Interviewer: How does a binder grip a surface where glutamines and charged side chains surround a few hydrophobic patches? That is the problem on this DUF4390 domain-containing protein from Nitrospinota.

The target is: MLNPKFSLTLKTCLFLAIFTSNSCGTLGSLSQSQKELDLSIKTYNLEFESKAIDASAQFVHPLYRPEYLSNSLEVRKRITFFDSTIIDIRFFNNGVPTTRNSNERFDRAIVIIRYQVTVLPRTKLETITVEQEWVRYQDQWVTIPDLALLLER

The starting minibinder, 89 residues long, is: MDREILKLRAKNALRDIDYAVKKGDDPGIYGAAAFGLKPDDPFVKILLKYYPEYAKLIEAIEKKGSPEAKKKREALIEKVVDELEKAAQ

Predicted complex (target, then binder):
């Protein structure tokens, strides 16, 4: 009955509302891997930007999770997110740029995100563009984020 | 809960359990963290029940790229999600 069960239920209801309005219903069918990537990108960024650190950390490659958790505490202290827009996603297969074509595999993606933020101790609204890396790990998509770029302000 | 989101969470939890086992950490704590639960929660018990089979399939996928193992892994995840849905009722 306690907070963990209610927290999971609340996150699930929030994800349902978000994904029903933002589901990929594009031309043709997406592969299972592409659907997983899209869902992971949306879920991770929602949780990261809302500072749900424990939830967002589950999308981070386990090797990099301790560093992510440490840097996320600093993000929580210093950064206020006013806007976030995914402006591009770039796909790669074995280091070679490729497309989102359903017939073509890719093993890495770079999500280009434009933030409107304030980063303490500065109070001026800033526009920061970041590259968010996604890779395959155990046949799943995980991110290897570089939060230092946001914090170096 | 949307079944696709529950499936994503279950896959993430089993992956984290696998990492904990290989690292020599507590797999119950890792599985619980993926759902924001306590280690003794019925969800965690379900995940740990299926983990040995999951581990064999991941090894086959990583070492051999086995298409059969990938199919079996997806079938296993469906079973896990079915049990998680029942436990949530």
């Amino acid at each position: 009955m306690l907070n963990p069960k209610f927290s999971l239920t609340l996150k699930t209801c929030l994800f349902l509302a978000i994904f029903t309005s933002n589901s990929c219903g594009t031309l043709g069918s997406l592969s299972q891997s592409q659907k997983e990537l899209d869902l992971s990108i949306k879920t991770y960024n929602l949780e990261f930007e809302s500072k749900a650190i424990d939830a967002s950390a589950q999308f981070v490659h386990p090797l990099y999770r301790p560093e992510y958790l440490s840097n996320s505490l600093e993000v929580r202290k210093r950064i206020t997110f006013f806007d976030s827009t995914i402006i591009d996603i770039r796909f790669f297969n074995n280091g070679v740029p490729t497309t989102r074509n359903s017939n073509e595999r890719f093993d890495r993606a770079i999500v280009i995100i434009r933030y409107q933020v304030t980063v303490l101790p500065r109070t001026k609204l800033e526009t920061i563009t970041v590259e968010q890396e996604w890779v395959r790990y155990q046949d799943q998509w995980v991110t290897i984020p570089d939060l230092a770029l946001l914090l170096e302000r | 809960m949307d079944r696709e989101i529950l499936k994503l969470r279950a896959k993430n939890a089993l992956r984290d359990i696998d990492y904990a086992v290989k690292k020599g950490d507590d797999p119950g704590i890792y599985g619980a963290a993926a759902f924001g639960l306590k280690p003794d929660d019925p969800f965690v018990k379900i995940l740990l029940k299926y983990y040995p089979e999951y581990a064999k399939l991941i090894e086959a996928i990583e070492k051999k790229g086995s298409p059969e193992a990938k199919k079996k892994r997806e079938a296993l995840i469906e079973k896990v999600v079915d049990e998680l849905e029942k436990a949530a009722q």

Designer: Burying a polar group costs it its water, so each needs a worthwhile partner. The structures and outcomes here are all computational predictions, not measurements. Each candidate is compared with the template, the best design so far.

Interviewer: Start with N12L. In the binder's first helix, N12 hydrogen-bonds to target Q58 and Q140.

Designer: That is expected to hurt, and no reliable bound arrangement emerges. Leucine's side chain cannot hydrogen-bond, which probably leaves those glutamines unsatisfied.

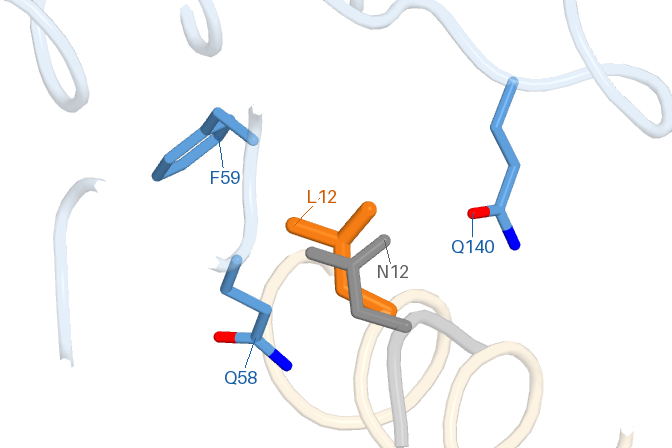
N12L beside target Q58, F59 and Q140, with the old side chain gray, the new one orange and target residues blue. Each close-up shows one of several predicted models, with close polar atoms joined by dashes; only those that persist from model to model count as bonds in the text.

Interviewer: What about R73Y? The binder's R73, in helix four, forms a salt bridge with target D139.

Designer: It underperforms in silico. Tyrosine only grazes D139, and binder R9 and A34 lose contacts with target Q58, although binder K11 gains a backbone hydrogen bond to target Q140. A neutral ring seems a poor replacement for the charge pair.

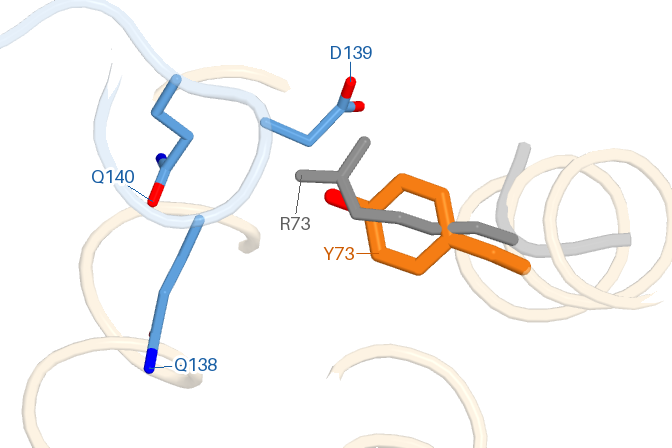
R73Y with target Q138, D139 and Q140.

Interviewer: Y19M replaces a first-helix ring that rests against target P62.

Designer: This is predicted to weaken binding. Methionine still reaches P62, but the binder shifts, and its R9 and R15 lose contacts with target Q58 and Q140, respectively. A flat ring may seat against proline more firmly than a flexible chain.

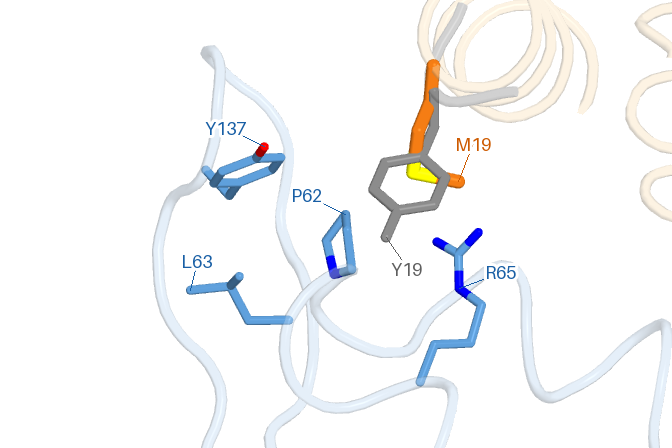
Y19M with target P62, L63, R65 and Y137.

Interviewer: And Y54F? In the binder's third helix, Y54 hydrogen-bonds to target Q138.

Designer: It is expected to help, and becomes the template. Phenylalanine just brushes target Q140, and binder A34 loses its backbone hydrogen bond to target Q58. The contacts don't explain the gain; perhaps the hydroxyl's bond does not repay the cost of shedding water.

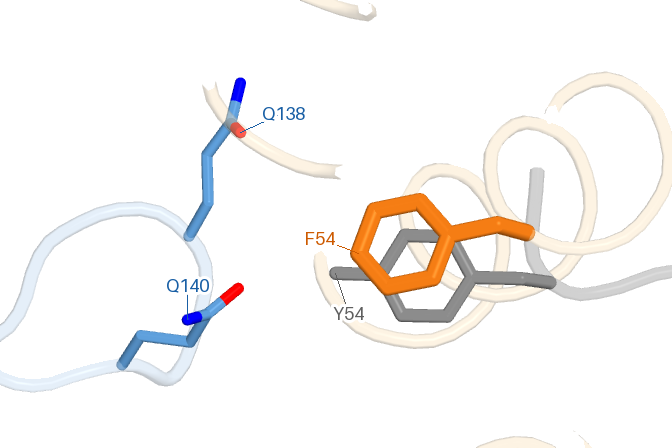
Y54F with target Q138 and Q140.

Interviewer: In helix one, R15 hydrogen-bonds to the target's Q58 backbone and lies against Y137 and Q140, but sits near the like-charged R65. What does R15M do?

Designer: It is predicted to be very harmful, with no dependable pose. Arginine's hydrogen bonding and reach probably outweigh any repulsion.

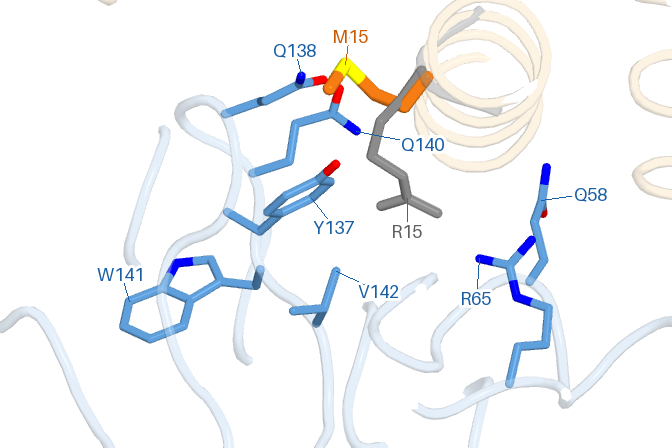
R15M laid onto the earlier design's pose, with target Q58, R65, Y137 and Q140 among the residues drawn.

Interviewer: How does N12L fare alongside Y54F? Here binder N12 touches target Q58 and hydrogen-bonds to Q140.

Designer: The candidate underperforms in silico. Leucine contacts target Q58 and F59, but the bond to Q140 goes, and binder R15 trades the target's Q58 backbone for Q140. Added hydrophobic contact apparently cannot make up for the disturbed polar network.

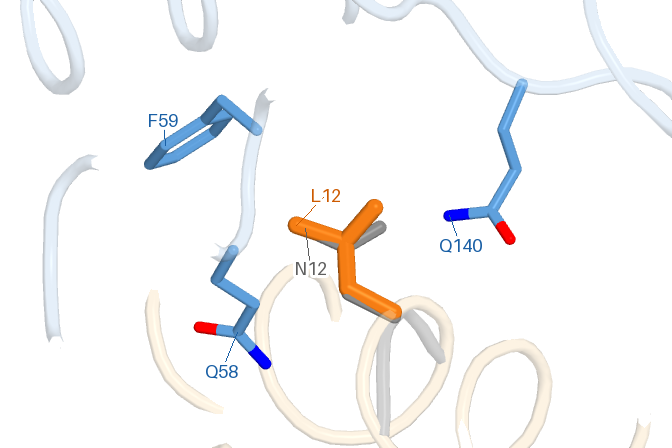
N12L with target Q58, F59 and Q140, the old binder laid onto the new pose.

Interviewer: E4D shortens a first-helix side chain that only skims target L39.

Designer: That is predicted to be harmless, with no real gain, so the template stays. Aspartate keeps the charge and the marginal contact, suggesting that little depends on this side chain's length.

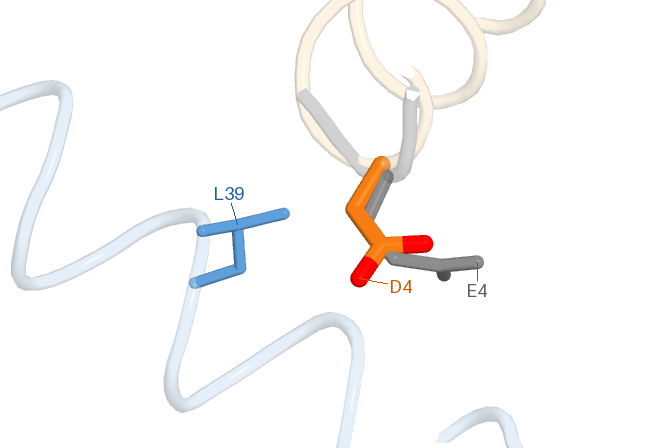
E4D with target L39.

Interviewer: What of K11A? On the same helix, K11 forms a salt bridge with target E36 and leans against Q140.

Designer: It is predicted to weaken binding greatly. Alanine offers only a backbone hydrogen bond to Q140. Binder K70 and R73 also lose their salt bridges to target D139, with R73 bonding to Q140 instead. Lysine probably both pairs with the acid and steadies the neighboring contacts.

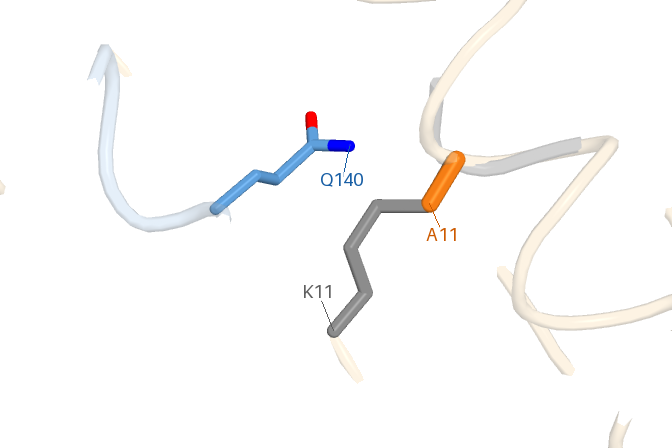
K11A with target Q140, the old binder laid onto the new pose.

Interviewer: N12I puts a branched side chain where the binder's asparagine meets target Q58 and bonds to Q140.

Designer: This one is expected to hurt badly. Isoleucine touches target Q58 and F59 without the Q140 bond, while binder R9, K11 and A34 each lose contact of some kind with those glutamines. As with leucine, the missing amide is a likely cause.

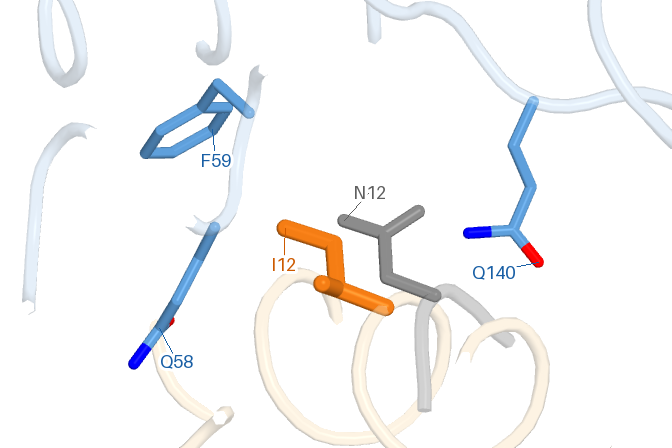
N12I with target Q58, F59 and Q140.

Interviewer: In the binder's third helix, E62 lies against target Q138. What happens with E62V?

Designer: It outperforms the template by a wide margin in silico and is carried forward with Y54F. Valine keeps the Q138 contact, although binder D18 loses its hydrogen bond to that residue. Plausibly, a small nonpolar group is cheaper to bury than a carboxylate, especially near the target's acidic D139.

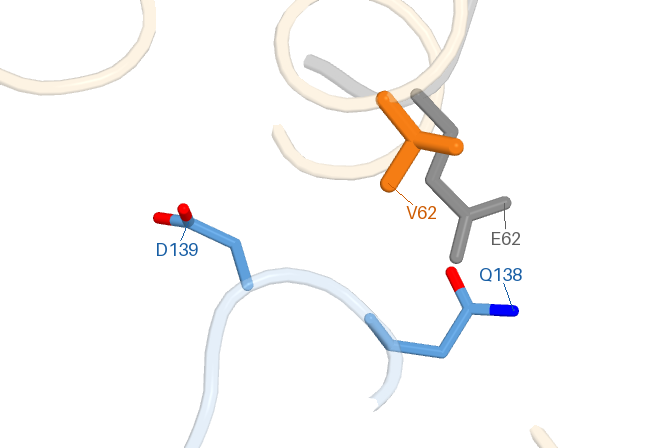
E62V with target Q138 and D139.

Interviewer: I5L swaps isomers in helix one, where I5 sits against target L39.

Designer: The predicted effect is about neutral, and the change is not kept. Leucine meets target L14 and T43 instead, and binder L8 loses touch with target E36. One set of contacts seems to substitute for another.

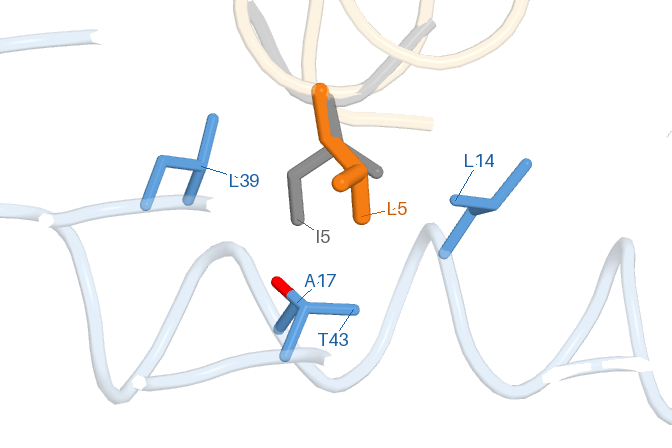
I5L with target L14, A17, L39 and T43, the old binder laid onto the new pose.

Interviewer: And I58N? The binder's I58, in helix three, nestles against target Q138.

Designer: This is predicted to be harmful. Asparagine hydrogen-bonds to the Q138 backbone, but that apparently is worth less than isoleucine's nonpolar fit.

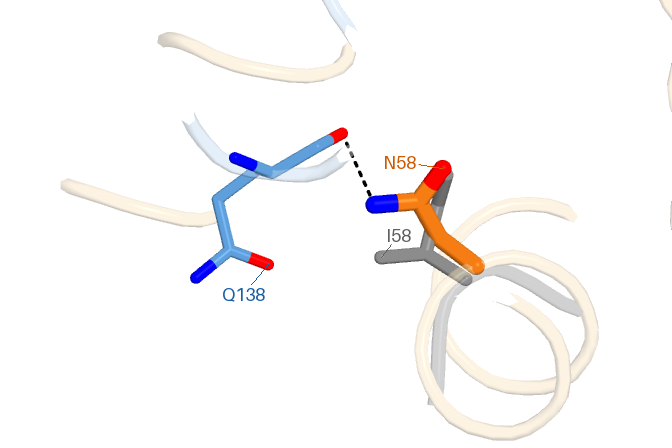
I58N with target Q138.

Interviewer: Take N12L with both Y54F and E62V present. Binder N12 still touches target Q58 and bonds to Q140.

Designer: Here it is expected to hurt severely. Leucine again contacts target Q58 and F59 without bonding to Q140, and binder K11 no longer rests against Q140. The improvements in helix three do not seem to relieve the need for a polar side chain here.

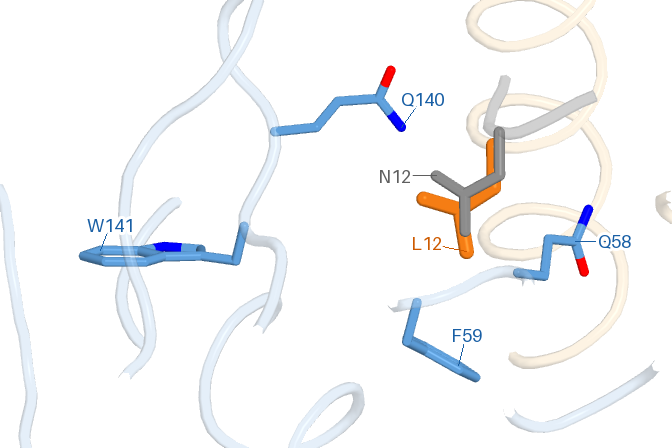
N12L with target Q58, F59, Q140 and W141.

Interviewer: What about R15M on this template? Binder R15 still bonds to the target's Q58 backbone and contacts Y137 and Q140, near R65.

Designer: It underperforms heavily in silico. Methionine settles against target Q138, D139 and Q140, giving up Q58. Binder K11 leaves Q140 and ends up near the target's positive R136. This suggests that arginine holds the helix in register between Q58 and Q140.

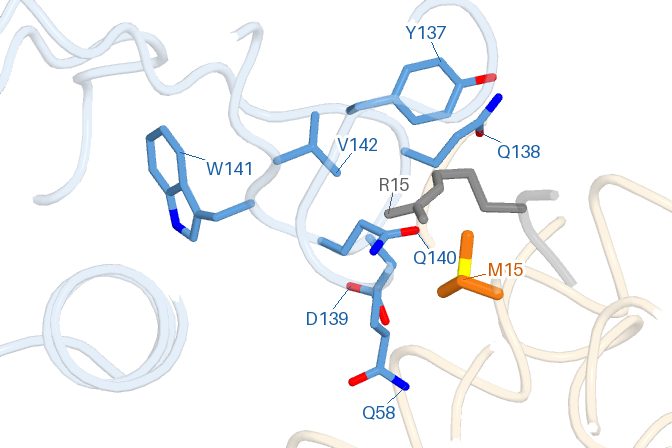
R15M with target Q58, Y137, Q138, D139 and Q140 among the residues drawn.

Interviewer: I58R puts a long, charged side chain where the binder's isoleucine meets target Q138.

Designer: That is predicted to weaken binding sharply. Arginine both touches and hydrogen-bonds to Q138, while binder L8 loses contact with target E36. Since asparagine also adds a bond and fares worse than isoleucine, this position probably prefers a compact hydrophobic group.

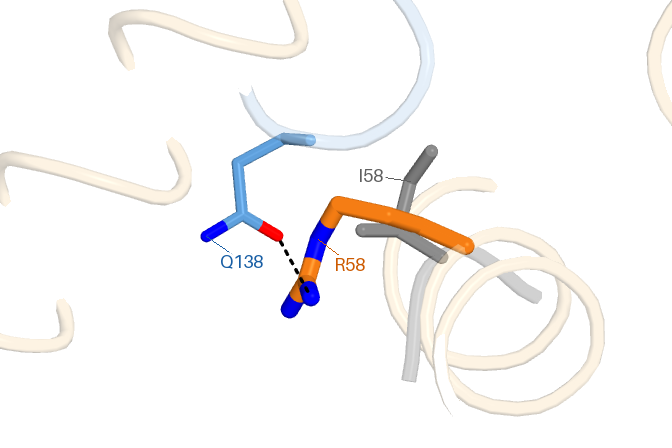
I58R with target Q138.

Interviewer: Which design comes out best overall?

Designer: The one carrying Y54F/E62V, which far outperforms the start in silico and has a confidently modelled interface.

Its sequence is: MDREILKLRAKNALRDIDYAVKKGDDPGIYGAAAFGLKPDDPFVKILLKYYPEFAKLIEAIVKKGSPEAKKKREALIEKVVDELEKAAQ

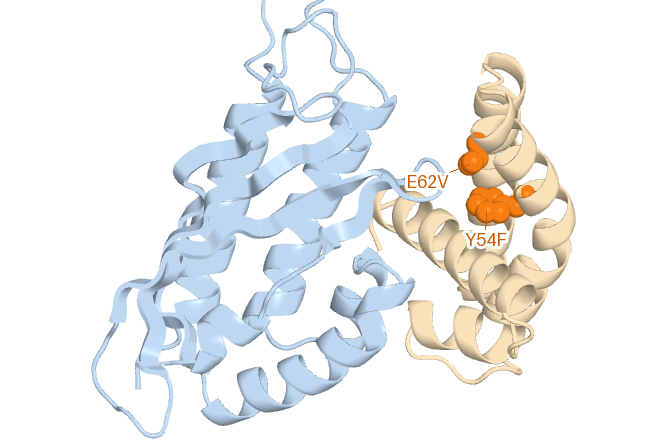
The final complex, with the target pale blue, the binder pale orange and the side chains changed by Y54F/E62V as orange spheres.

Interviewer: So what does this target want from a binder?

Designer: The predictions favor a polar core along the binder's first helix: K11 paired with target E36, N12 bonded to target Q140, and R15 spanning the target's Q58 backbone, Y137 and Q140. They also favor the ring of binder Y19 against target P62, and the positive charge of binder R73 opposite target D139. Binder L8 covers target L39 and F59, while binder R9 and D16 pair with target E47 and R65, though no candidate tests those positions. Binder positions 4 and 5 tolerate conservative swaps.

Around the target's Q138 loop, the predictions favor nonpolar side chains on the binder's third helix: F54, I58 and V62. They argue against hydrophobic replacements at binder positions 11, 12 and 15, and against trading the nonpolar fit at binder position 58 for an extra hydrogen bond.